Researcher: The target is the molybdopterin synthase catalytic subunit from Alphaproteobacteria: MIRVSVQPAAIDVAAEFDLHDAGGHGASASFVGRVRGEDGLTELFLEHHPAMTEAGLAALAHGASDRWKLSALTLIHRVGAMAPGETIVLVLASSPHRAEALAACEFMIDRLKTDVMLWKRETFGDGRVQWVEPREEDQRRAERWS

The starting antibody Fv, with VH and VL each numbered sequentially, is: VH: QVQLQESGPGLVKPSETLSLTCTVSGFSISGGQWHWVRQAPGKGLEWLGVIQSNGNAAYNTPFTSRLTISVDTSKNQFSLKLSSVTAADTAVYYCARSEKNALAHWGQGTLVTVSS VL: EIVLTQSPDFQSVTPKEKVTITCRASQSIGNLLHWYQQKPDQSPKLLIKHISTLASGIPSRFSGSGSGTDFTLTINSLEAEDAATYYCQQSVSLLSTFGQGTKLEIK

Predicted starting complex, target first:
Amino acid sequence: MIRVSVQPAAIDVAAEFDLHDAGGHGASASFVGRVRGEDGLTELFLEHHPAMTEAGLAALAHGASDRWKLSALTLIHRVGAMAPGETIVLVLASSPHRAEALAACEFMIDRLKTDVMLWKRETFGDGRVQWVEPREEDQRRAERWS
Amino acid sequence: QVQLQESGPGLVKPSETLSLTCTVSGFSISGGQWHWVRQAPGKGLEWLGVIQSNGNAAYNTPFTSRLTISVDTSKNQFSLKLSSVTAADTAVYYCARSEKNALAHWGQGTLVTVSS
Amino acid sequence: EIVLTQSPDFQSVTPKEKVTITCRASQSIGNLLHWYQQKPDQSPKLLIKHISTLASGIPSRFSGSGSGTDFTLTINSLEAEDAATYYCQQSVSLLSTFGQGTKLEIK
């Protein structure tokens, strides 16, 4: 099972775990990314090109499932406005072998930051606004999987 | 330290594609956001678009059907292609790098004339 | 689209005078308002970022202020070298925009 969603709506993490477990078997690895509330952050806004984002996430998910022979893979990513503590992204990977499930999960996390066509804007309680700039560390992490 | 240099043909025929390259030195293109801005003779500044090193681009609304910005990290370059040009596209074209969301570094500009 | 409207379009000024240029945004833009100076036949140069922060190497006679939708560039005691066109820019939208420009000339 491969489940990919790009959505403005909140992620029901518990429901996604239940759905994934019904569709997969073996060892599971998970990653839950949340909006951090550091430095007075009040909003995270993710802008995207919908067709490109969906295609990019689908290609990434299928590539990972084929590379590690996964029994199930779930990739849910939010777009639009989010508050601190909200879940941005959920990755679930299942395989008969725990090393493959863990590797696939780590691969997805590293490649999401560089392969997904998203613009990130932060708003703070003091009225400050900024677009987040790409980091070289994120590029290096993605490149190690090539 | 960061230097940006535009290059490309100074004369382009109507209906053809305007193509420019910005060569970046003193800084890695992987770590920034890269812009194109133009200025028609005697007119103000017009923002065209921006690209991140992963190829993620955004374009000013009038240009979404004609403008492509691309990046080549191996050459430390980014480029602009504007299709179906007319005399209205005659301008000085600037490449720029933003820093903390302000355009802190500018190229020297290159004039492109669209004429038969 | 966020429209930036500058005032005035043109001003002829005497050296040593205080000059004020305004920029009005069609909607609130937070702190992502920047000012650029462009001298004849030169590239634009970042003058002020984030409303009031001077860019590196910019003389202290330049200052910026404002909030919400109303912003001001001030040149305290104008010098002859300040003859230029000045632009405001917003970057709160992914699709950034410039004001139409304000040209300053020396009398």

Modeller: Every structure and binding outcome here comes from computation, not measurement.

Researcher: Would you keep or drop a mutant with VH E99R and VL L32Y?

Modeller: Drop it; predicted binding suffers badly. In the starting design, VH E99 only grazes target E133, and VL L32 rests against target V129. The mutant cannot be placed reliably on the target, so there are no new contacts to show whether the charge reversal or the larger ring is responsible.

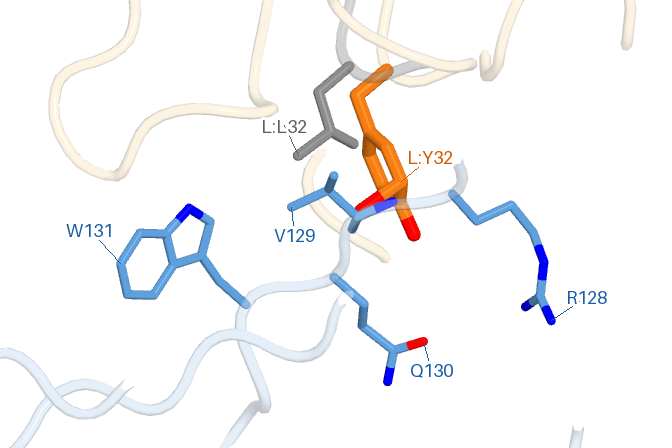
VL L32Y is shown near target R128, V129, Q130 and W131, with the old side chain gray, the new one orange and target residues blue. Here and below, any dashes link polar atoms that lie close in one sampled model; the discussion ignores those that don't recur across predictions.

Researcher: Is binding gained or reduced with VH S30R and VH Q33F?

Modeller: Gained, by a large predicted margin, and this becomes the incumbent. VH S30 has no stable contact, whereas arginine reaches target helix residues E136 and Q139. VH Q33 meets only target W119, while phenylalanine also covers W131, V132, E133 and P134. Hydrogen bonds appear from the VH G32 backbone and VH Q52 to the target backbone at P134 and L118, respectively. A ring plausibly suits this tryptophan and proline surface, but either mutation could drive the gain.

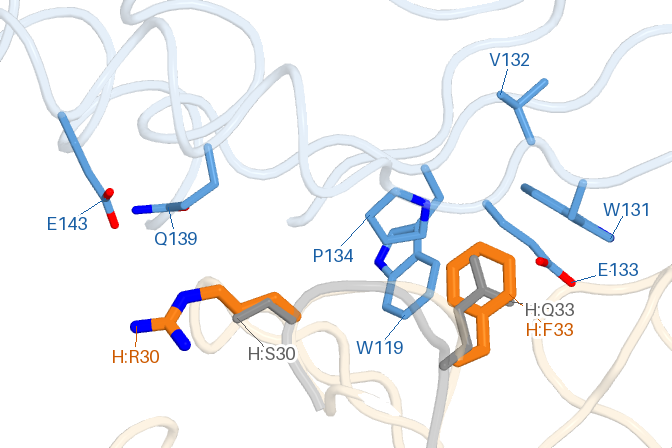
VH Q33F and VH S30R are shown with target W119, W131, P134, Q139 and E143.

Researcher: Do VH N56E and VH A57S make the binder stickier?

Modeller: No, it is predicted to be less sticky. Like VH N56, glutamate lies against target M117 and W119 and hydrogen-bonds to W119, but it loses the bond to the L118 backbone. VH position 57 only brushes target W119 either way. Losing the amide's hydrogen-bond donor may matter, though that change is not isolated.

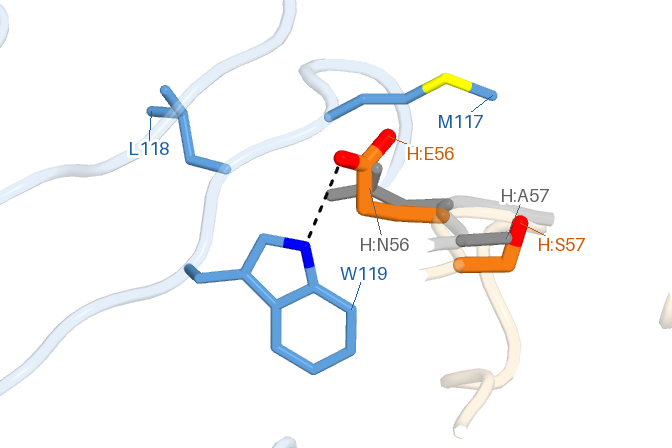
VH N56E and VH A57S are shown with target M117, L118 and W119.

Researcher: Is binding increased, decreased or unchanged by VL G30Y?

Modeller: Essentially unchanged in the prediction, so the incumbent stays. Glycine skims target G127, while tyrosine leans on target V129 without evident benefit.

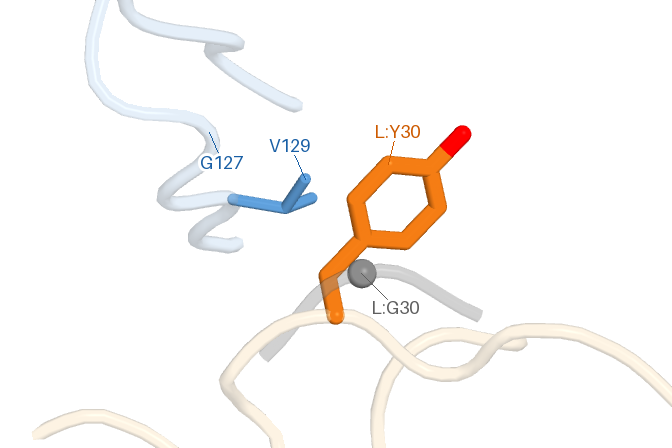
VL G30Y is shown with target G127 and V129.

Researcher: After VH N56F and VL L94P, does the binder attach better?

Modeller: No, it is expected to attach less well. Phenylalanine keeps target M117 but gives up asparagine's packing against W119 and its hydrogen bonds to L118 and W119. Proline keeps leucine's contact with target W131 but also leaves W119. Retreating from that tryptophan could explain the loss, through either mutation.

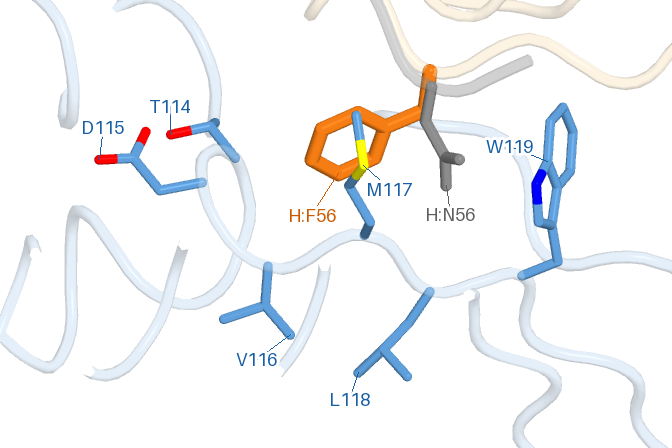
VH N56F is shown with target T114 through W119.

Researcher: How does binding shift, if at all, with VH S28K?

Modeller: Predicted binding hardly shifts, and the mutation is not kept. Serine and lysine both sit at the fringe of target E136, and the added positive charge forms no salt bridge.

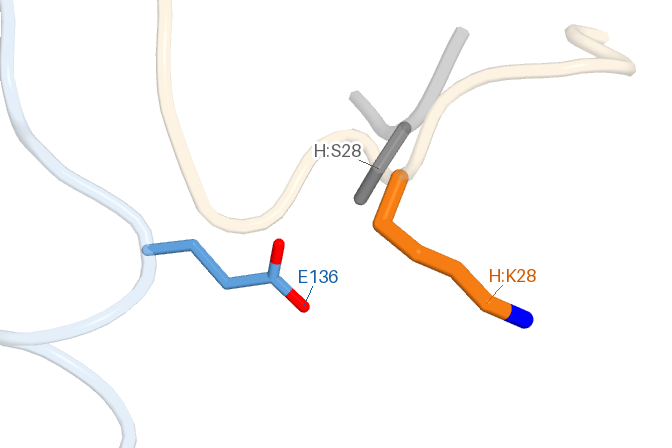
VH S28K is shown with target E136.

Researcher: Would you keep or drop VH F33Y with VL S91L?

Modeller: Drop it; modelled binding suffers. Tyrosine retains most of phenylalanine's contacts but trades packing against target V132 for a hydrogen bond to its backbone. VL position 91 bonds to target W131 through its own backbone before and after. These contacts don't clearly explain the decline.

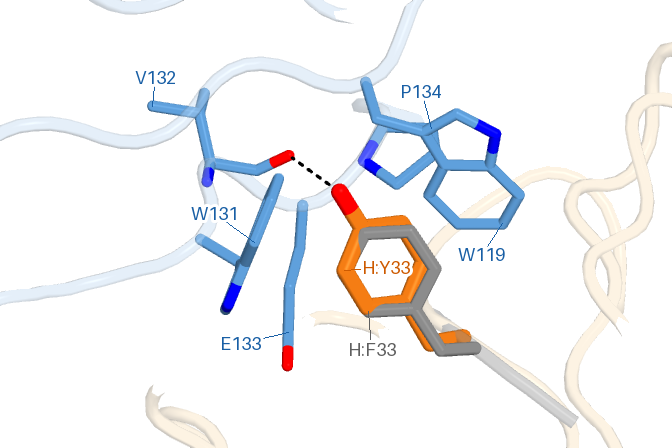
VH F33Y is shown with target W119 and W131 through P134.

Researcher: Is binding gained or reduced with VH N54Y and VL G30Y?

Modeller: Gained, in the prediction, and both enter the incumbent. VH N54 hydrogen-bonds to the target T114 backbone; tyrosine instead bonds to the K113 backbone and lies against T114 and M117. VH S53 gains a hydrogen bond to target Q139, and VH R30 settles against target R140 despite their like charges. VL Y30 again meets target V129. Since that mutation is neutral alone, VH N54Y probably supplies the gain, perhaps through its broader surface.

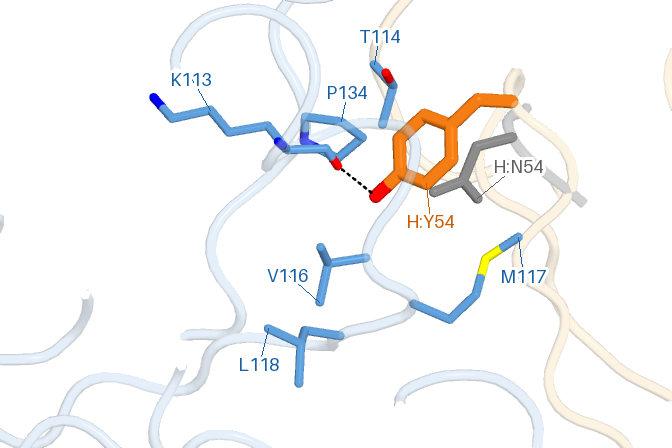
VH N54Y is shown with target K113, T114, M117 and P134.

Researcher: Do VH F33R and VL V92Y make the binder stickier?

Modeller: No, it is modelled as less sticky. Arginine keeps target W119 and P134 and bonds to the V132 backbone, but loses the ring's packing against W131, V132 and E133. The hydrogen bonds from VH G32 to target P134 and VH Y54 to target K113 also go. VL Y92 keeps valine's backbone bonds, adds a bond to target R121, and touches R121 and V129. Those additions apparently cannot offset the losses.

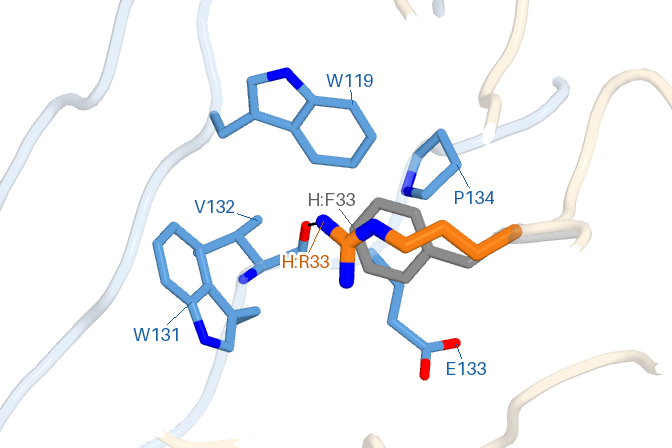
VH F33R is shown with target W119 and W131 through P134.

Researcher: How would you classify binding with VH N101Q and VL N31H: increased, decreased or unchanged?

Modeller: Sharply decreased, by prediction. VH N101 and VL N31 hydrogen-bond to the target backbone at W131 and V129, respectively. Their replacements still touch this strand but make neither bond. The backbone bonds from VL S91 to target W131 and VL V92 to target R121 vanish too, although VH Y54 finds new contacts. Asparagine's short reach may suit the strand at either or both positions.

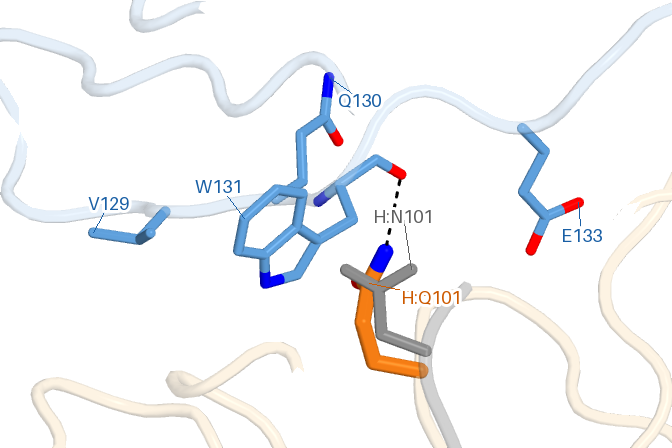
VH N101Q is shown with target V129, Q130, W131 and E133.

Researcher: Does the binder attach better after VH A58M?

Modeller: No, it is predicted to attach about as before, so alanine stays. Both side chains rest on target W119, and the extra length brings only a mix of contacts gained and lost elsewhere.

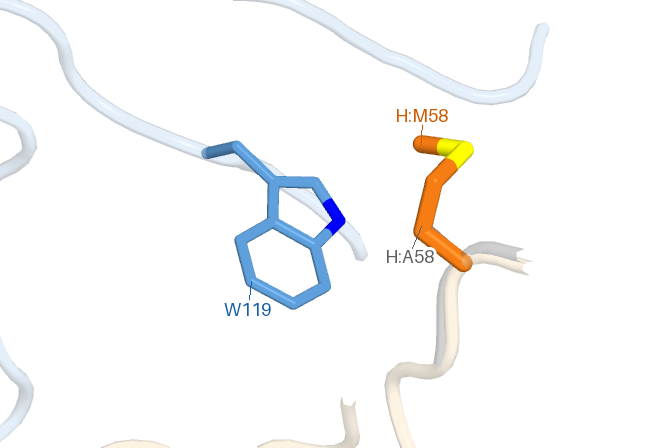
VH A58M is shown with target W119.

Researcher: How does binding shift, if at all, with VH N56Y?

Modeller: Computed binding shifts steeply downward. Asparagine nestles against target M117 and W119, hydrogen-bonding to W119 and the L118 backbone, whereas the mutant has no dependable bound arrangement. Together with the glutamate and phenylalanine mutants, this suggests that the site prefers a compact, neutral amide.

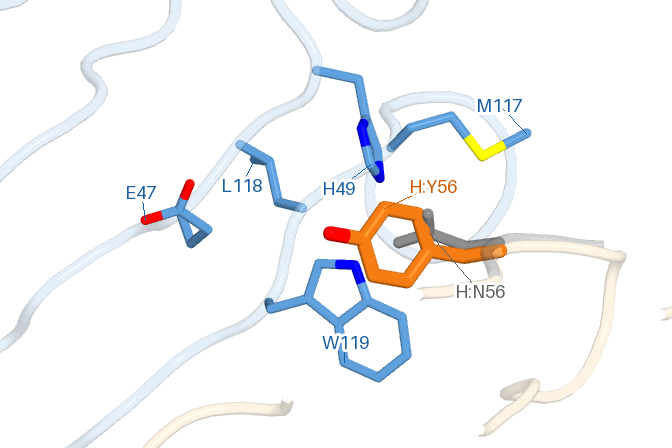
VH N56Y is laid onto the earlier design's pose, near target E47, H49, M117, L118 and W119.

Researcher: Would you keep or drop VH F33Y with VH A57M?

Modeller: Drop it; binding is expected to suffer. Tyrosine again bonds to the target V132 backbone, this time losing contact with W131. VH position 57 goes from grazing target W119 to touching target M52. Meanwhile, VH Q52 loses its bond to target L118, and VH A58 leaves target W119. Both mutants containing VH F33Y decline, which casts suspicion on the hydroxyl without isolating it.

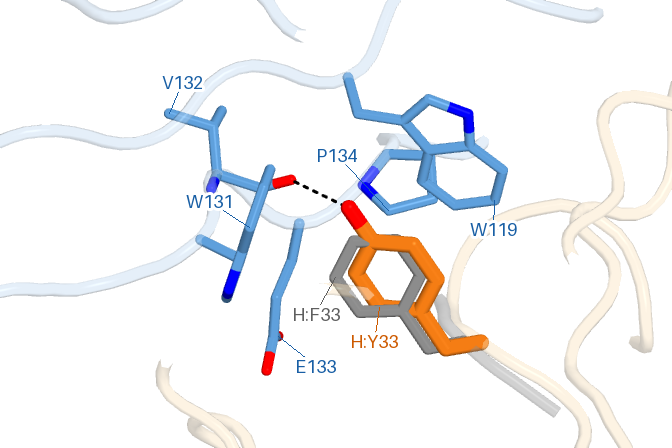
VH F33Y is shown beside target W119, W131, V132, E133 and P134.

Researcher: Is binding gained or reduced with VH S53H?

Modeller: Greatly reduced, in the prediction. Serine hydrogen-bonds to target Q139, while histidine finds no lasting partner and the antibody sits differently on the target. The ring may be too bulky for the original arrangement.

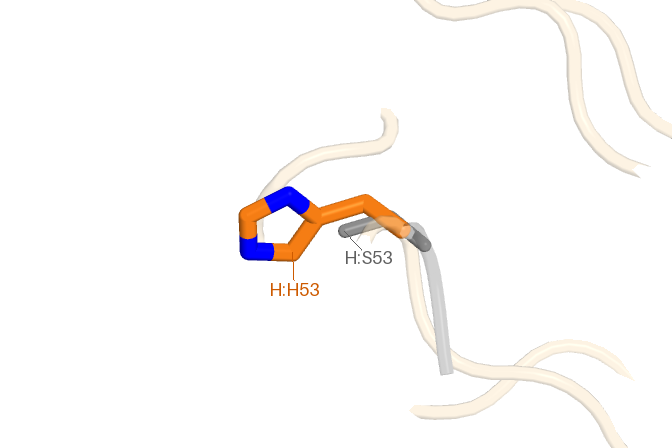
VH S53H is shown with the old binder laid onto the new pose and no target residue close enough to draw.

Researcher: Does VH G32F make the binder stickier?

Modeller: Yes, it is predicted to be stickier and becomes the incumbent. Both residues make the same backbone-to-backbone hydrogen bond with target P134, so direct contacts don't explain the gain. The backbones of VH G31 and VH S53 now bond to target Q139. VH Y54 swaps its bond to target K113 for packing, and VH N56 loses its bond to target L118. Replacing flexible glycine may steady the loop.

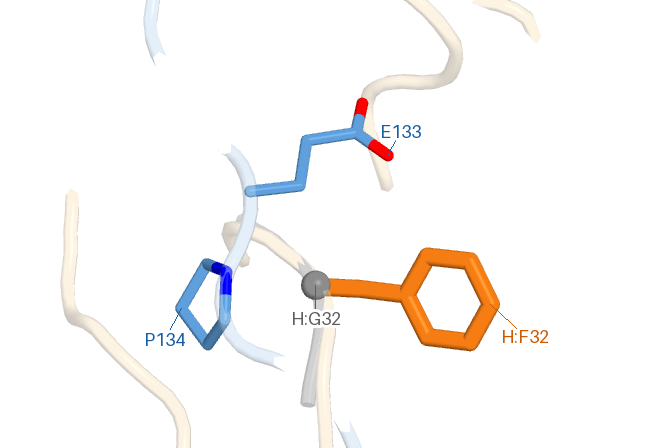
VH G32F is shown with target E133 and P134.

Researcher: Is binding increased, decreased or unchanged by VH R30H?

Modeller: Decreased, as modelled. Arginine runs along target E136, Q139 and R140 and forms a salt bridge with E143. Histidine touches only target Q139, which also loses its hydrogen bonds to VH G31 and VH S53. Arginine's length and charge probably suit this partly acidic helix.

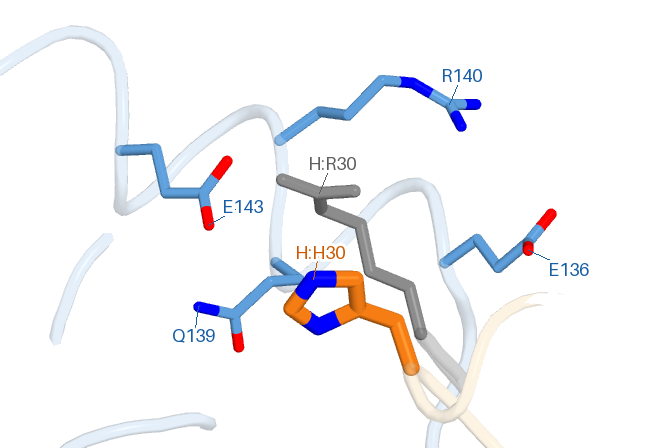
VH R30H is shown with target E136, Q139, R140 and E143.

Researcher: Which design is best overall?

Modeller: The incumbent carrying VH S30R, G32F, Q33F and N54Y, plus VL G30Y, is predicted to bind far better than the start, with a confidently modelled interface: VH: QVQLQESGPGLVKPSETLSLTCTVSGFSIRGFFWHWVRQAPGKGLEWLGVIQSYGNAAYNTPFTSRLTISVDTSKNQFSLKLSSVTAADTAVYYCARSEKNALAHWGQGTLVTVSS VL: EIVLTQSPDFQSVTPKEKVTITCRASQSIYNLLHWYQQKPDQSPKLLIKHISTLASGIPSRFSGSGSGTDFTLTINSLEAEDAATYYCQQSVSLLSTFGQGTKLEIK

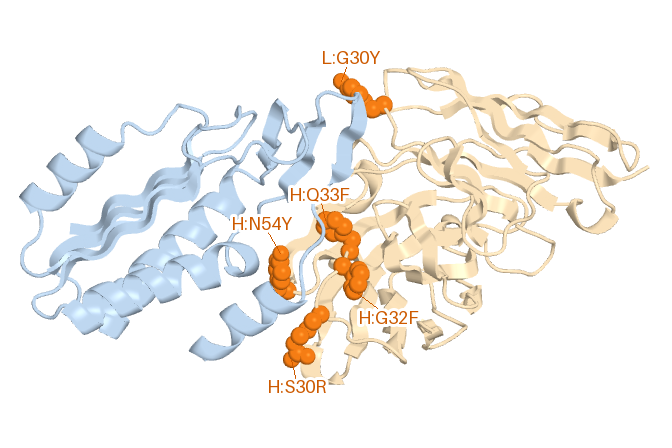
The whole final complex is shown with the target pale blue, the binder pale orange and side chains that differ from the start as orange spheres.

Researcher: What does this target want from a binder?

Modeller: The predictions favor a nonpolar ring at VH 33 over target W119, W131 and P134, and a long, positive side chain at VH 30 reaching target E143. They also favor tyrosine at VH 54 beside target K113 and T114, and phenylalanine over glycine at VH 32.

Around these, they favor small polar residues: serine at VH 53 for target Q139, and asparagines at VH 56, VH 101 and VL 31 for the target backbone. The backbones of VL S91 and VL V92 hold target W131, while VL L94 spans both tryptophans.

The clearest things to avoid are histidine at VH 53 or VH 30 and tyrosine at VH 56. Polar replacements for VH F33, and larger residues at VH 101 or VL 31, also look unfavorable, though that evidence comes from paired mutations. Extra contact alone, as at VL 30, need not improve predicted binding.